# Tuning a nanobody against the HicA toxin

How does a small binder grip a surface dominated by long, flexible, polar side chains? This site on HicA, the toxin of a bacterial toxin-antitoxin system, offered a lysine-rich helix, a short strand, a methionine-bearing loop and the start of another helix. A binder had to make up for the water it displaced there, with little greasy surface to draw on.

Target sequence: MDKRSVEKGLQKKGFVKDGGDHHYFVYFSMEGKKTPVKTKTSHGSSKYKTLGAPLIAQMARQCKLTKQEFTDLIECPLSQKKYEEQLLDQEII

Starting nanobody: QVQLVESGGALVQPGGSLRLSCAASGFTSGFYNARWYRQAPGKEREWVAGMTGDDGVTSYEDSVKGRFTISRDDARNTVYLQMNSLKPEDTAVYYCNVFDEDIYWGQGTQVTVSS

Predicted structure:
Amino acid sequence: MDKRSVEKGLQKKGFVKDGGDHHYFVYFSMEGKKTPVKTKTSHGSSKYKTLGAPLIAQMARQCKLTKQEFTDLIECPLSQKKYEEQLLDQEII
Amino acid sequence: QVQLVESGGALVQPGGSLRLSCAASGFTSGFYNARWYRQAPGKEREWVAGMTGDDGVTSYEDSVKGRFTISRDDARNTVYLQMNSLKPEDTAVYYCNVFDEDIYWGQGTQVTVSS
Repeated sequence: MDKRSVEKGLQKKGFVKDGGDHHYFVYFSMEGKKTPVKTKTSHGSSKYKTLGAPLIAQMARQCKLTKQEFTDLIECPLSQKKYEEQLLDQEII
Repeated sequence: QVQLVESGGALVQPGGSLRLSCAASGFTSGFYNARWYRQAPGKEREWVAGMTGDDGVTSYEDSVKGRFTISRDDARNTVYLQMNSLKPEDTAVYYCNVFDEDIYWGQGTQVTVSS
């Protein structure tokens, strides 16, 4: 998956970029509360514009999703509202 | 250079109305989630209202539900907060954030509600 598209998709779904040298994204609830759900897209300086399958799988797990659900989150079929409902149902937040 | 400018704050009597604006500039892409926060003297900044970036779903802090309305104008890259039935407890500096990065804050706009 394209790195910039994944990062934009995360931000569109309520993830907030955590400052500093890492590309950390932290999920903030629809009520504006910082949650313990976080993921990152790279490990520092990156020449690569695409994220490989192993990293996508890791990011999906960090977001508490299957790989398909993560793809749906990024590509918009899975809304932020539905994502938050899943997290609440699992008592993650 | 990315900038957020909040405006529309004023001194108003209880029961009055104000509309706050949050203009975003200096970026090459649209904004995503829109959020309003406020900070009263001696208190921590607190979330007030939000709108999701994907479907535009709104949510509000309990004390402002039914009185405040968040909206957006994507053509102008501007977010609004319509505040009705204002109370002295709404007195604060109001901030917006539309870049989903915790380091981007404007200077805020002061709202004062007093009789």

All structures and binding outcomes here were predicted by computation, and none was measured. Numbering runs sequentially along each chain rather than following an antibody scheme. Every substitution was made in the nanobody, on the best design so far, called the parent.

## Trial 1: Y32R

Y32R made predicted binding far weaker. In the parent, Y32 of CDR1 lay against Q11 and K12 of the target helix, whereas the variant had no reliable binding pose. Arginine probably suffered both from lacking a ring and from bringing positive charge among lysines.

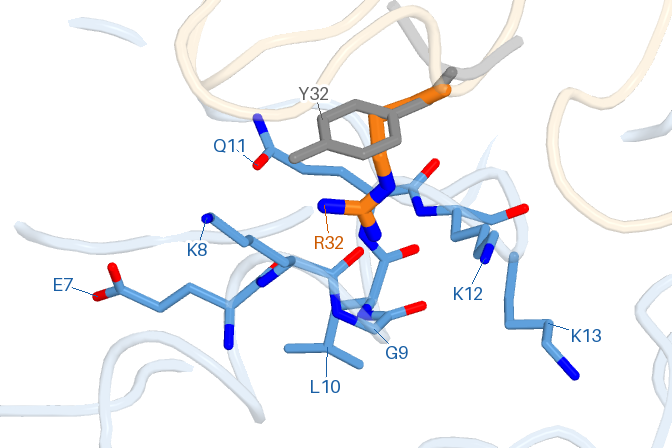
Y32R laid onto the parent's pose near target K8, Q11 and K12, with the old side chain gray, the new one orange and target residues blue. Here and below, any dashes link polar atoms that lie close in one sampled model; some don't hold up in repeat predictions, and the text doesn't count them.

## Trial 2: Y32W

With Y32W, predicted affinity fell. Tryptophan kept the contacts with target Q11 and K12 and reached K8. In CDR3, D100 gained a backbone hydrogen bond to target Q11, and I103 settled against target V16. These added contacts did not explain the decline, though the larger ring may have fitted awkwardly.

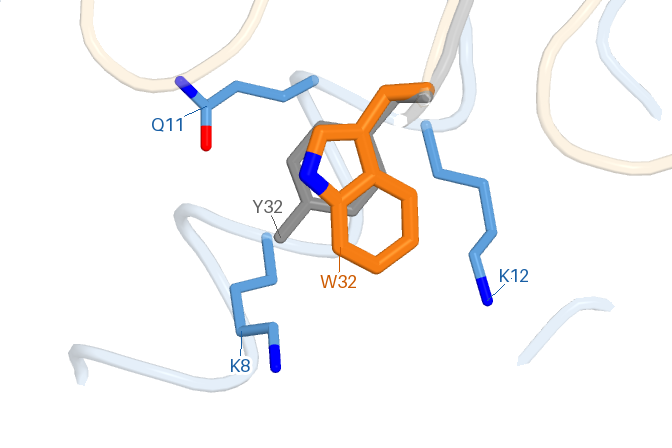
Y32W beside target K8, Q11 and K12.

## Trial 3: N33T + D54G + D55Q

N33T + D54G + D55Q came out far behind in the prediction, with no dependable pose. N33 of CDR1 had hydrogen-bonded to target Q80. D54 of CDR2 had formed a salt bridge with target K13 and a hydrogen bond to the Q80 backbone, while D55 only grazed target S79. Losing the polar links at 33 and 54 was a plausible cause, but no substitution was isolated.

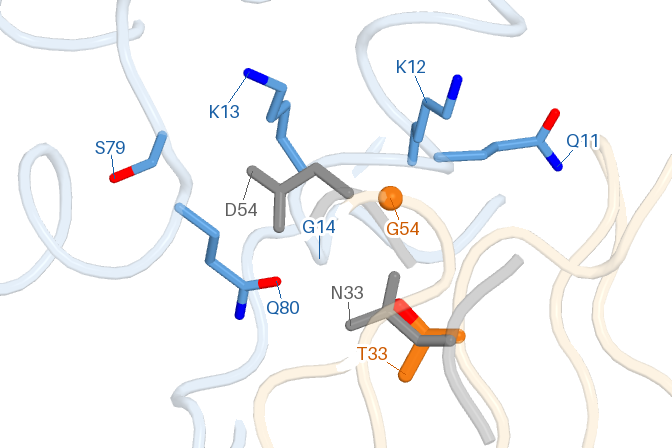
N33T and D54G laid onto the parent's pose near target K12, K13, S79 and Q80.

## Trial 4: D102S

D102S was predicted to be advantageous and was carried forward. The CDR3 aspartate had sat near a like charge, target D18. Serine instead made a backbone-to-backbone hydrogen bond with target K17, and D100 gained a backbone hydrogen bond to target Q11. Removing the repulsion likely let the loop settle against the strand.

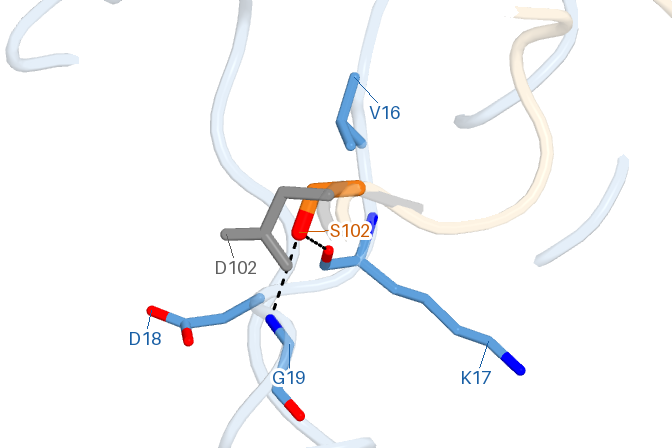
D102S beside target V16, K17, D18 and G19.

## Trial 5: Y32F + F99V + S102R

Predicted binding was stronger with Y32F + F99V + S102R, which became the parent. F32 covered target K8 as well as Q11 and K12. In CDR3, V99 gave up the phenylalanine's packing on target V16 and F28, and R102 only brushed the strand. The backbone bond to target K17 passed from position 102 to E101, and D100 lost its bond to Q11.

Nanobody R35 and Y37 also gained hydrogen bonds to the backbone of target M30 and E31, respectively. A smaller residue at 99 may have let that loop approach, but the credit belonged to the three substitutions together.

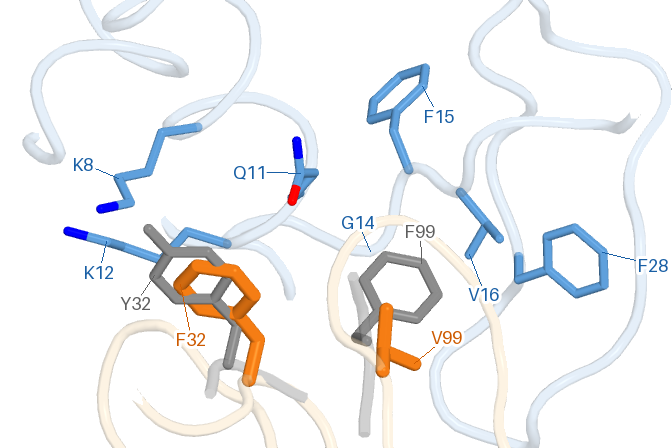
Y32F and F99V with target K8, Q11, K12, V16 and F28.

## Trial 6: R35E + G53A + E101L

R35E + G53A + E101L was predicted to be severely damaging, and no convincing complex emerged. R35 of CDR1 had hydrogen-bonded to the backbone of target S29 and M30, where glutamate could not act as a donor. Leucine at 101 could not keep the salt bridge to target K17, and G53 of CDR2 had only skimmed target K12. Either polar loss could have contributed.

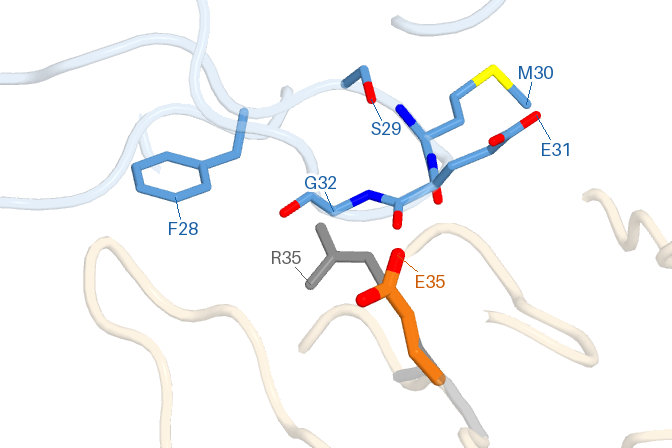
R35E laid onto the parent's pose near target S29, M30, E31 and G32.

## Trial 7: R35I + E101I

Predicted affinity dropped sharply with R35I + E101I, again without a trustworthy pose. Isoleucine side chains could replace neither R35's bonds to the target loop nor E101's salt bridge to target K17. With no charge reversal this time, the lost polar contacts themselves seemed the likelier problem.

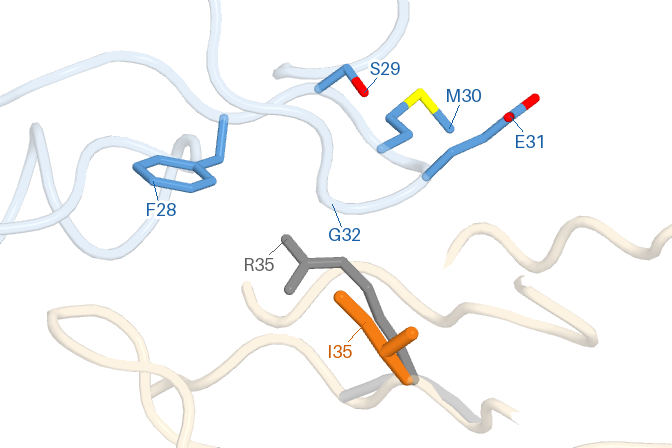
R35I laid onto the parent's pose near target S29, M30, E31 and G32.

## Trial 8: F32Y + T52H + D54E

F32Y + T52H + D54E finished far behind in the prediction and could not be placed with confidence. F32 had rested on the target helix, T52 of CDR2 on target M30, and D54 among target K12, K13 and Q80. Histidine added bulk, and glutamate carried the same charge one carbon farther out, so CDR2 may no longer have fitted.

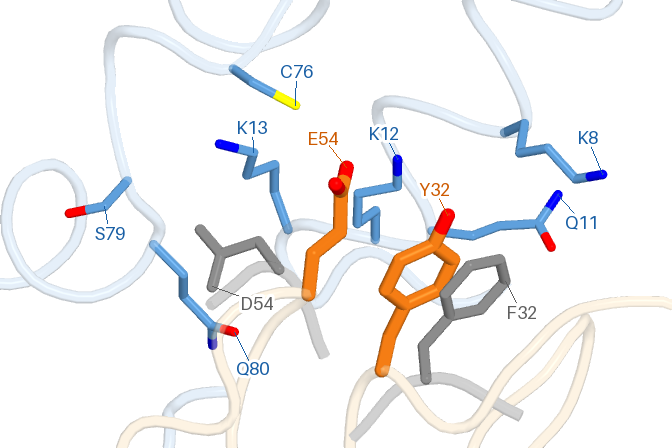
D54E and F32Y laid onto the parent's pose near target K8, Q11, K12, K13 and Q80.

## Trial 9: R35M + G53Y

R35M + G53Y gave much weaker predicted binding. Methionine still lay on target G32 but lost the hydrogen bonds to S29 and M30, and nanobody Y37 lost its bond to target E31. Y53 leaned on target K12, while D54 lost its hold on that residue. New packing by D54 on target S79 and V99 on target V16 apparently could not replace those hydrogen bonds.

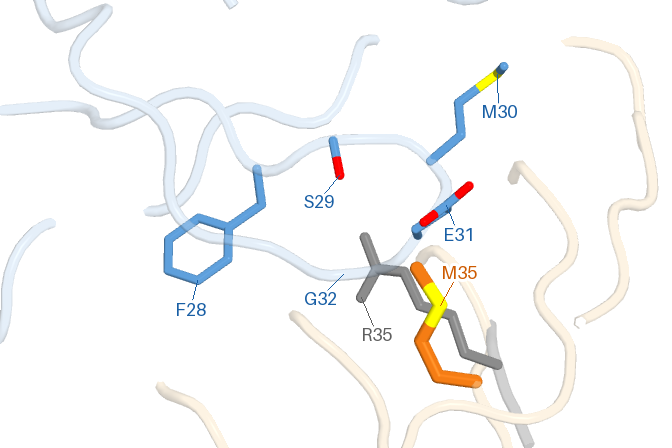
R35M beside target S29, M30, E31 and G32.

## Trial 10: F32W + S59L + R102N

For F32W + S59L + R102N, predicted affinity fell steeply. W32 retained target Q11 and K12 but lost K8. L59 of CDR2 pressed on target M30, which serine had hardly reached, and position 102 remained marginal. These small shifts did not account for so large a loss, although tryptophan had also fared poorly in trial 2.

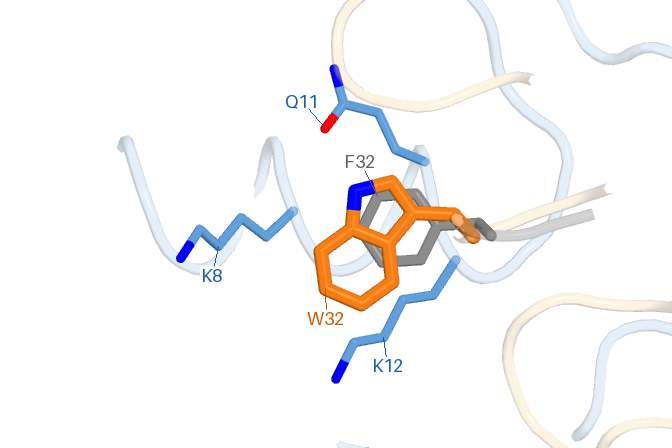
F32W beside target K8, Q11 and K12.

## Trial 11: F32Y

F32Y left predicted binding essentially unchanged, and the parent was kept. Tyrosine lay on target Q11 and K12 without reaching K8, while V99 gained packing on target V16. The hydroxyl seemed to matter little, which pointed to the CDR2 substitutions as the trouble in trial 8.

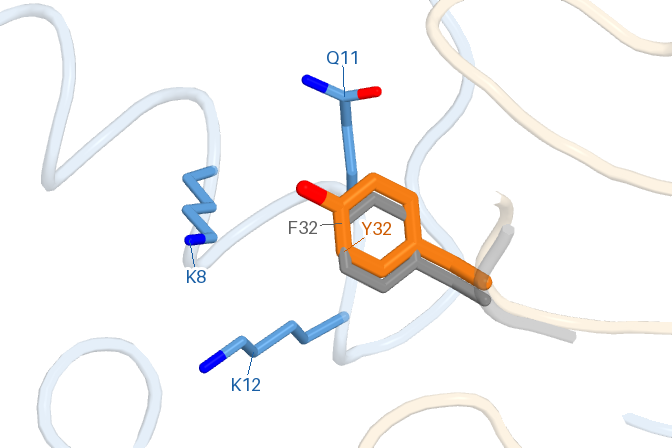
F32Y beside target K8, Q11 and K12.

## Trial 12: D54Q

D54Q was predicted to be highly damaging, leaving no credible pose. Aspartate had joined two parts of the site through a backbone bond to target K12, a salt bridge to K13 and a hydrogen bond to the Q80 backbone. Glutamine is neutral and longer, so charge, reach or both probably mattered.

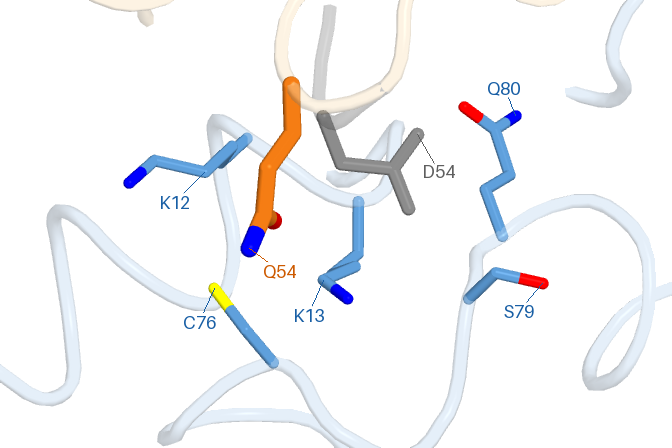
D54Q laid onto the parent's pose near target K12, K13, S79 and Q80.

## Trial 13: V57T + D100S

V57T + D100S came out ahead in the prediction and became the parent. Position 57 of CDR2 stayed in light contact with target M30 and K81, as did position 100 with target Q11. E101 actually lost its salt bridge, backbone bond and packing with target K17. The contacts did not explain the gain, but they suggested that this salt bridge was dispensable.

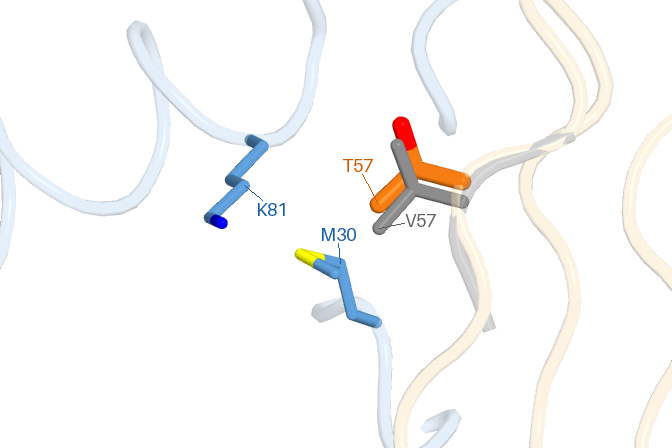
V57T beside target M30 and K81.

## Trial 14: G53A + G56D

G53A + G56D was predicted to be tolerated, without displacing the parent. Alanine turned a glancing contact with target K12 into packing, and position 56 of CDR2 made no lasting contact before or after. There appeared to be room for a methyl group at 53, but no net benefit.

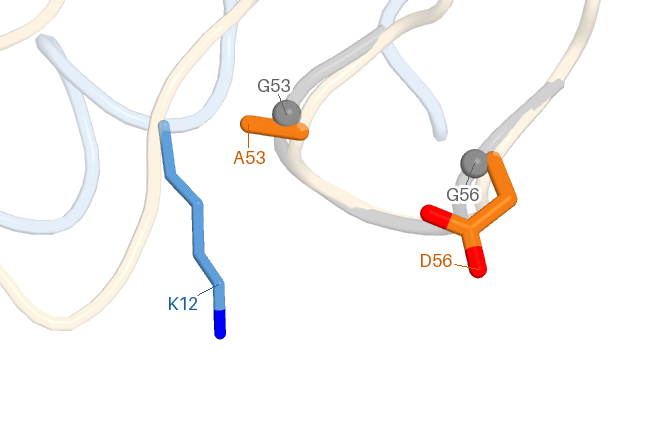
G53A and G56D with target K12.

## Trial 15: F32Y

On the current parent, F32Y again left predicted affinity level and was not adopted. The ring kept target Q11 and K12 and gave up K8, suggesting that the K8 contact was optional.

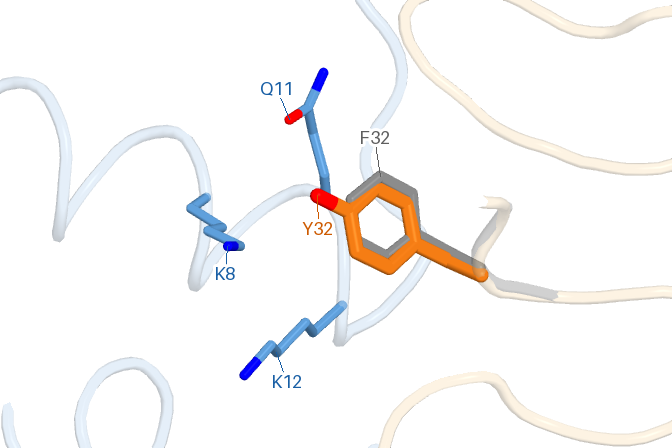
F32Y with target K8, Q11 and K12.

## Trial 16: F32R + V99F

Predicted binding was far weaker with F32R + V99F, and no reliable pose was found. Arginine replaced the ring on target K8, Q11 and K12, while phenylalanine restored bulk where valine had grazed target V16. Trial 1 made arginine the main suspect, though a cost from F99 could not be excluded.

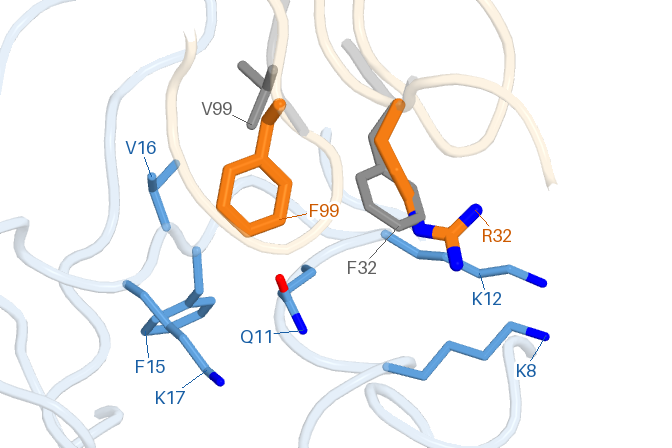
F32R and V99F laid onto the parent's pose near target K8, Q11, K12 and V16.

## Trial 17: T57L + E101L

T57L + E101L lowered predicted affinity. L57 packed against target K81, which threonine had only brushed, and L101 remained as loosely placed near target Q11, V16 and K17 as glutamate had been. Greasy side chains may have suited these polar edges poorly. A pose survived without E101, hinting that R35 was the larger loss in trials 6 and 7, albeit on a different parent.

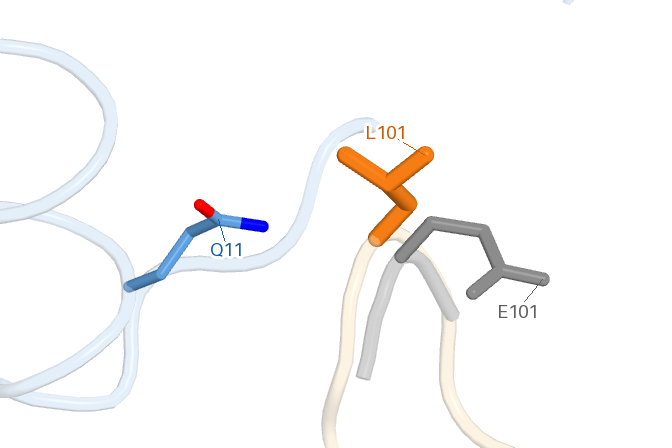
E101L beside target Q11.

## Trial 18: G30S + F32Y + R102K

G30S + F32Y + R102K drew level in the prediction, so the parent stayed. Position 30 of CDR1 made no steady contact, Y32 again lay on target Q11 and K12, and lysine skimmed target V16 as arginine had. These conservative changes left the main contacts largely intact.

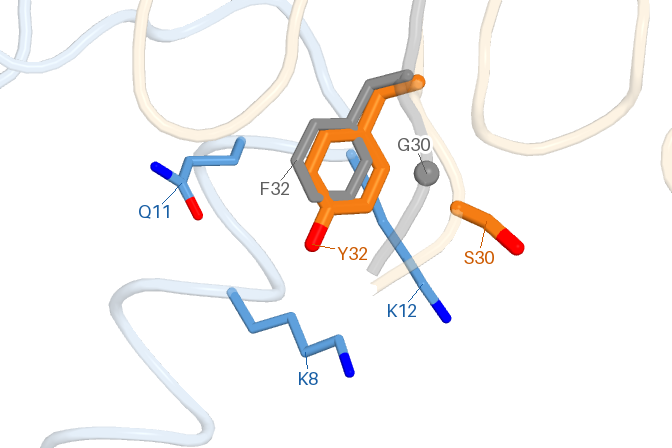
F32Y and G30S with target K8, Q11 and K12.

## Trial 19: D54I

With D54I, predicted affinity plunged and no dependable pose remained. Isoleucine's branched hydrocarbon could neither pair with target K13 nor hydrogen-bond to the Q80 backbone. Like glutamine, it implicated the short carboxylate as a key anchor.

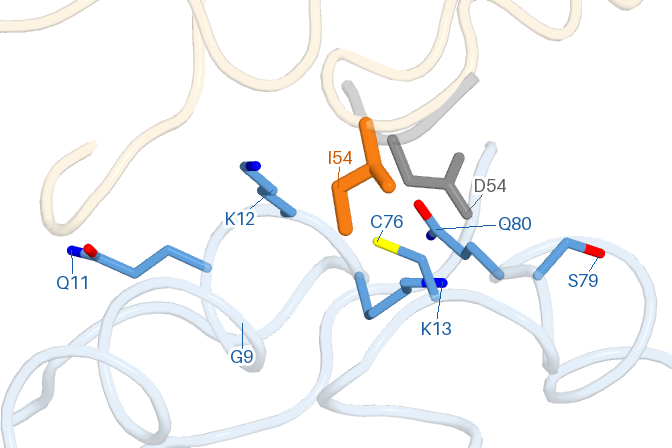
D54I laid onto the parent's pose near target K12, K13, S79 and Q80.

## The resulting design

The best design came from trial 13 and differed from the start by Y32F + V57T + F99V + D100S + D102R. Its predicted binding was far stronger than the starting nanobody's, and its interface was modelled with confidence.

Final nanobody: QVQLVESGGALVQPGGSLRLSCAASGFTSGFFNARWYRQAPGKEREWVAGMTGDDGTTSYEDSVKGRFTISRDDARNTVYLQMNSLKPEDTAVYYCNVVSERIYWGQGTQVTVSS

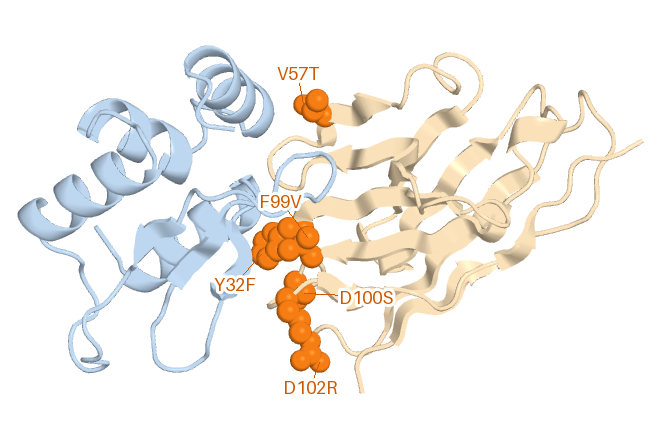
The final complex, with the target pale blue, the nanobody pale orange and side chains that differ from the start as orange spheres.

## What this target wants from a binder

The predictions favored aspartate at nanobody position 54, linking target K12, K13 and Q80, and phenylalanine or tyrosine at 32, lying on target Q11 and K12. They also favored arginine at 35, donating hydrogen bonds to the backbone of target S29 and M30, although it was only ever replaced alongside other residues.

Supporting contacts came from N33 and framework Y37, hydrogen-bonded to target Q80 and E31, respectively. Framework W47 packed on target E31, T52 on target M30, and I103 on target V16 and F28. None of these was tested alone.

The predictions argued against arginine or tryptophan at 32, any of the tested replacements at 35 or 54, and a negative charge at 102 beside target D18. Larger side chains at 52, 53, 57 and 59 mostly appeared in losing combinations. Overall, the predictions favored well-placed polar anchors and one modest aromatic ring over added hydrophobic bulk.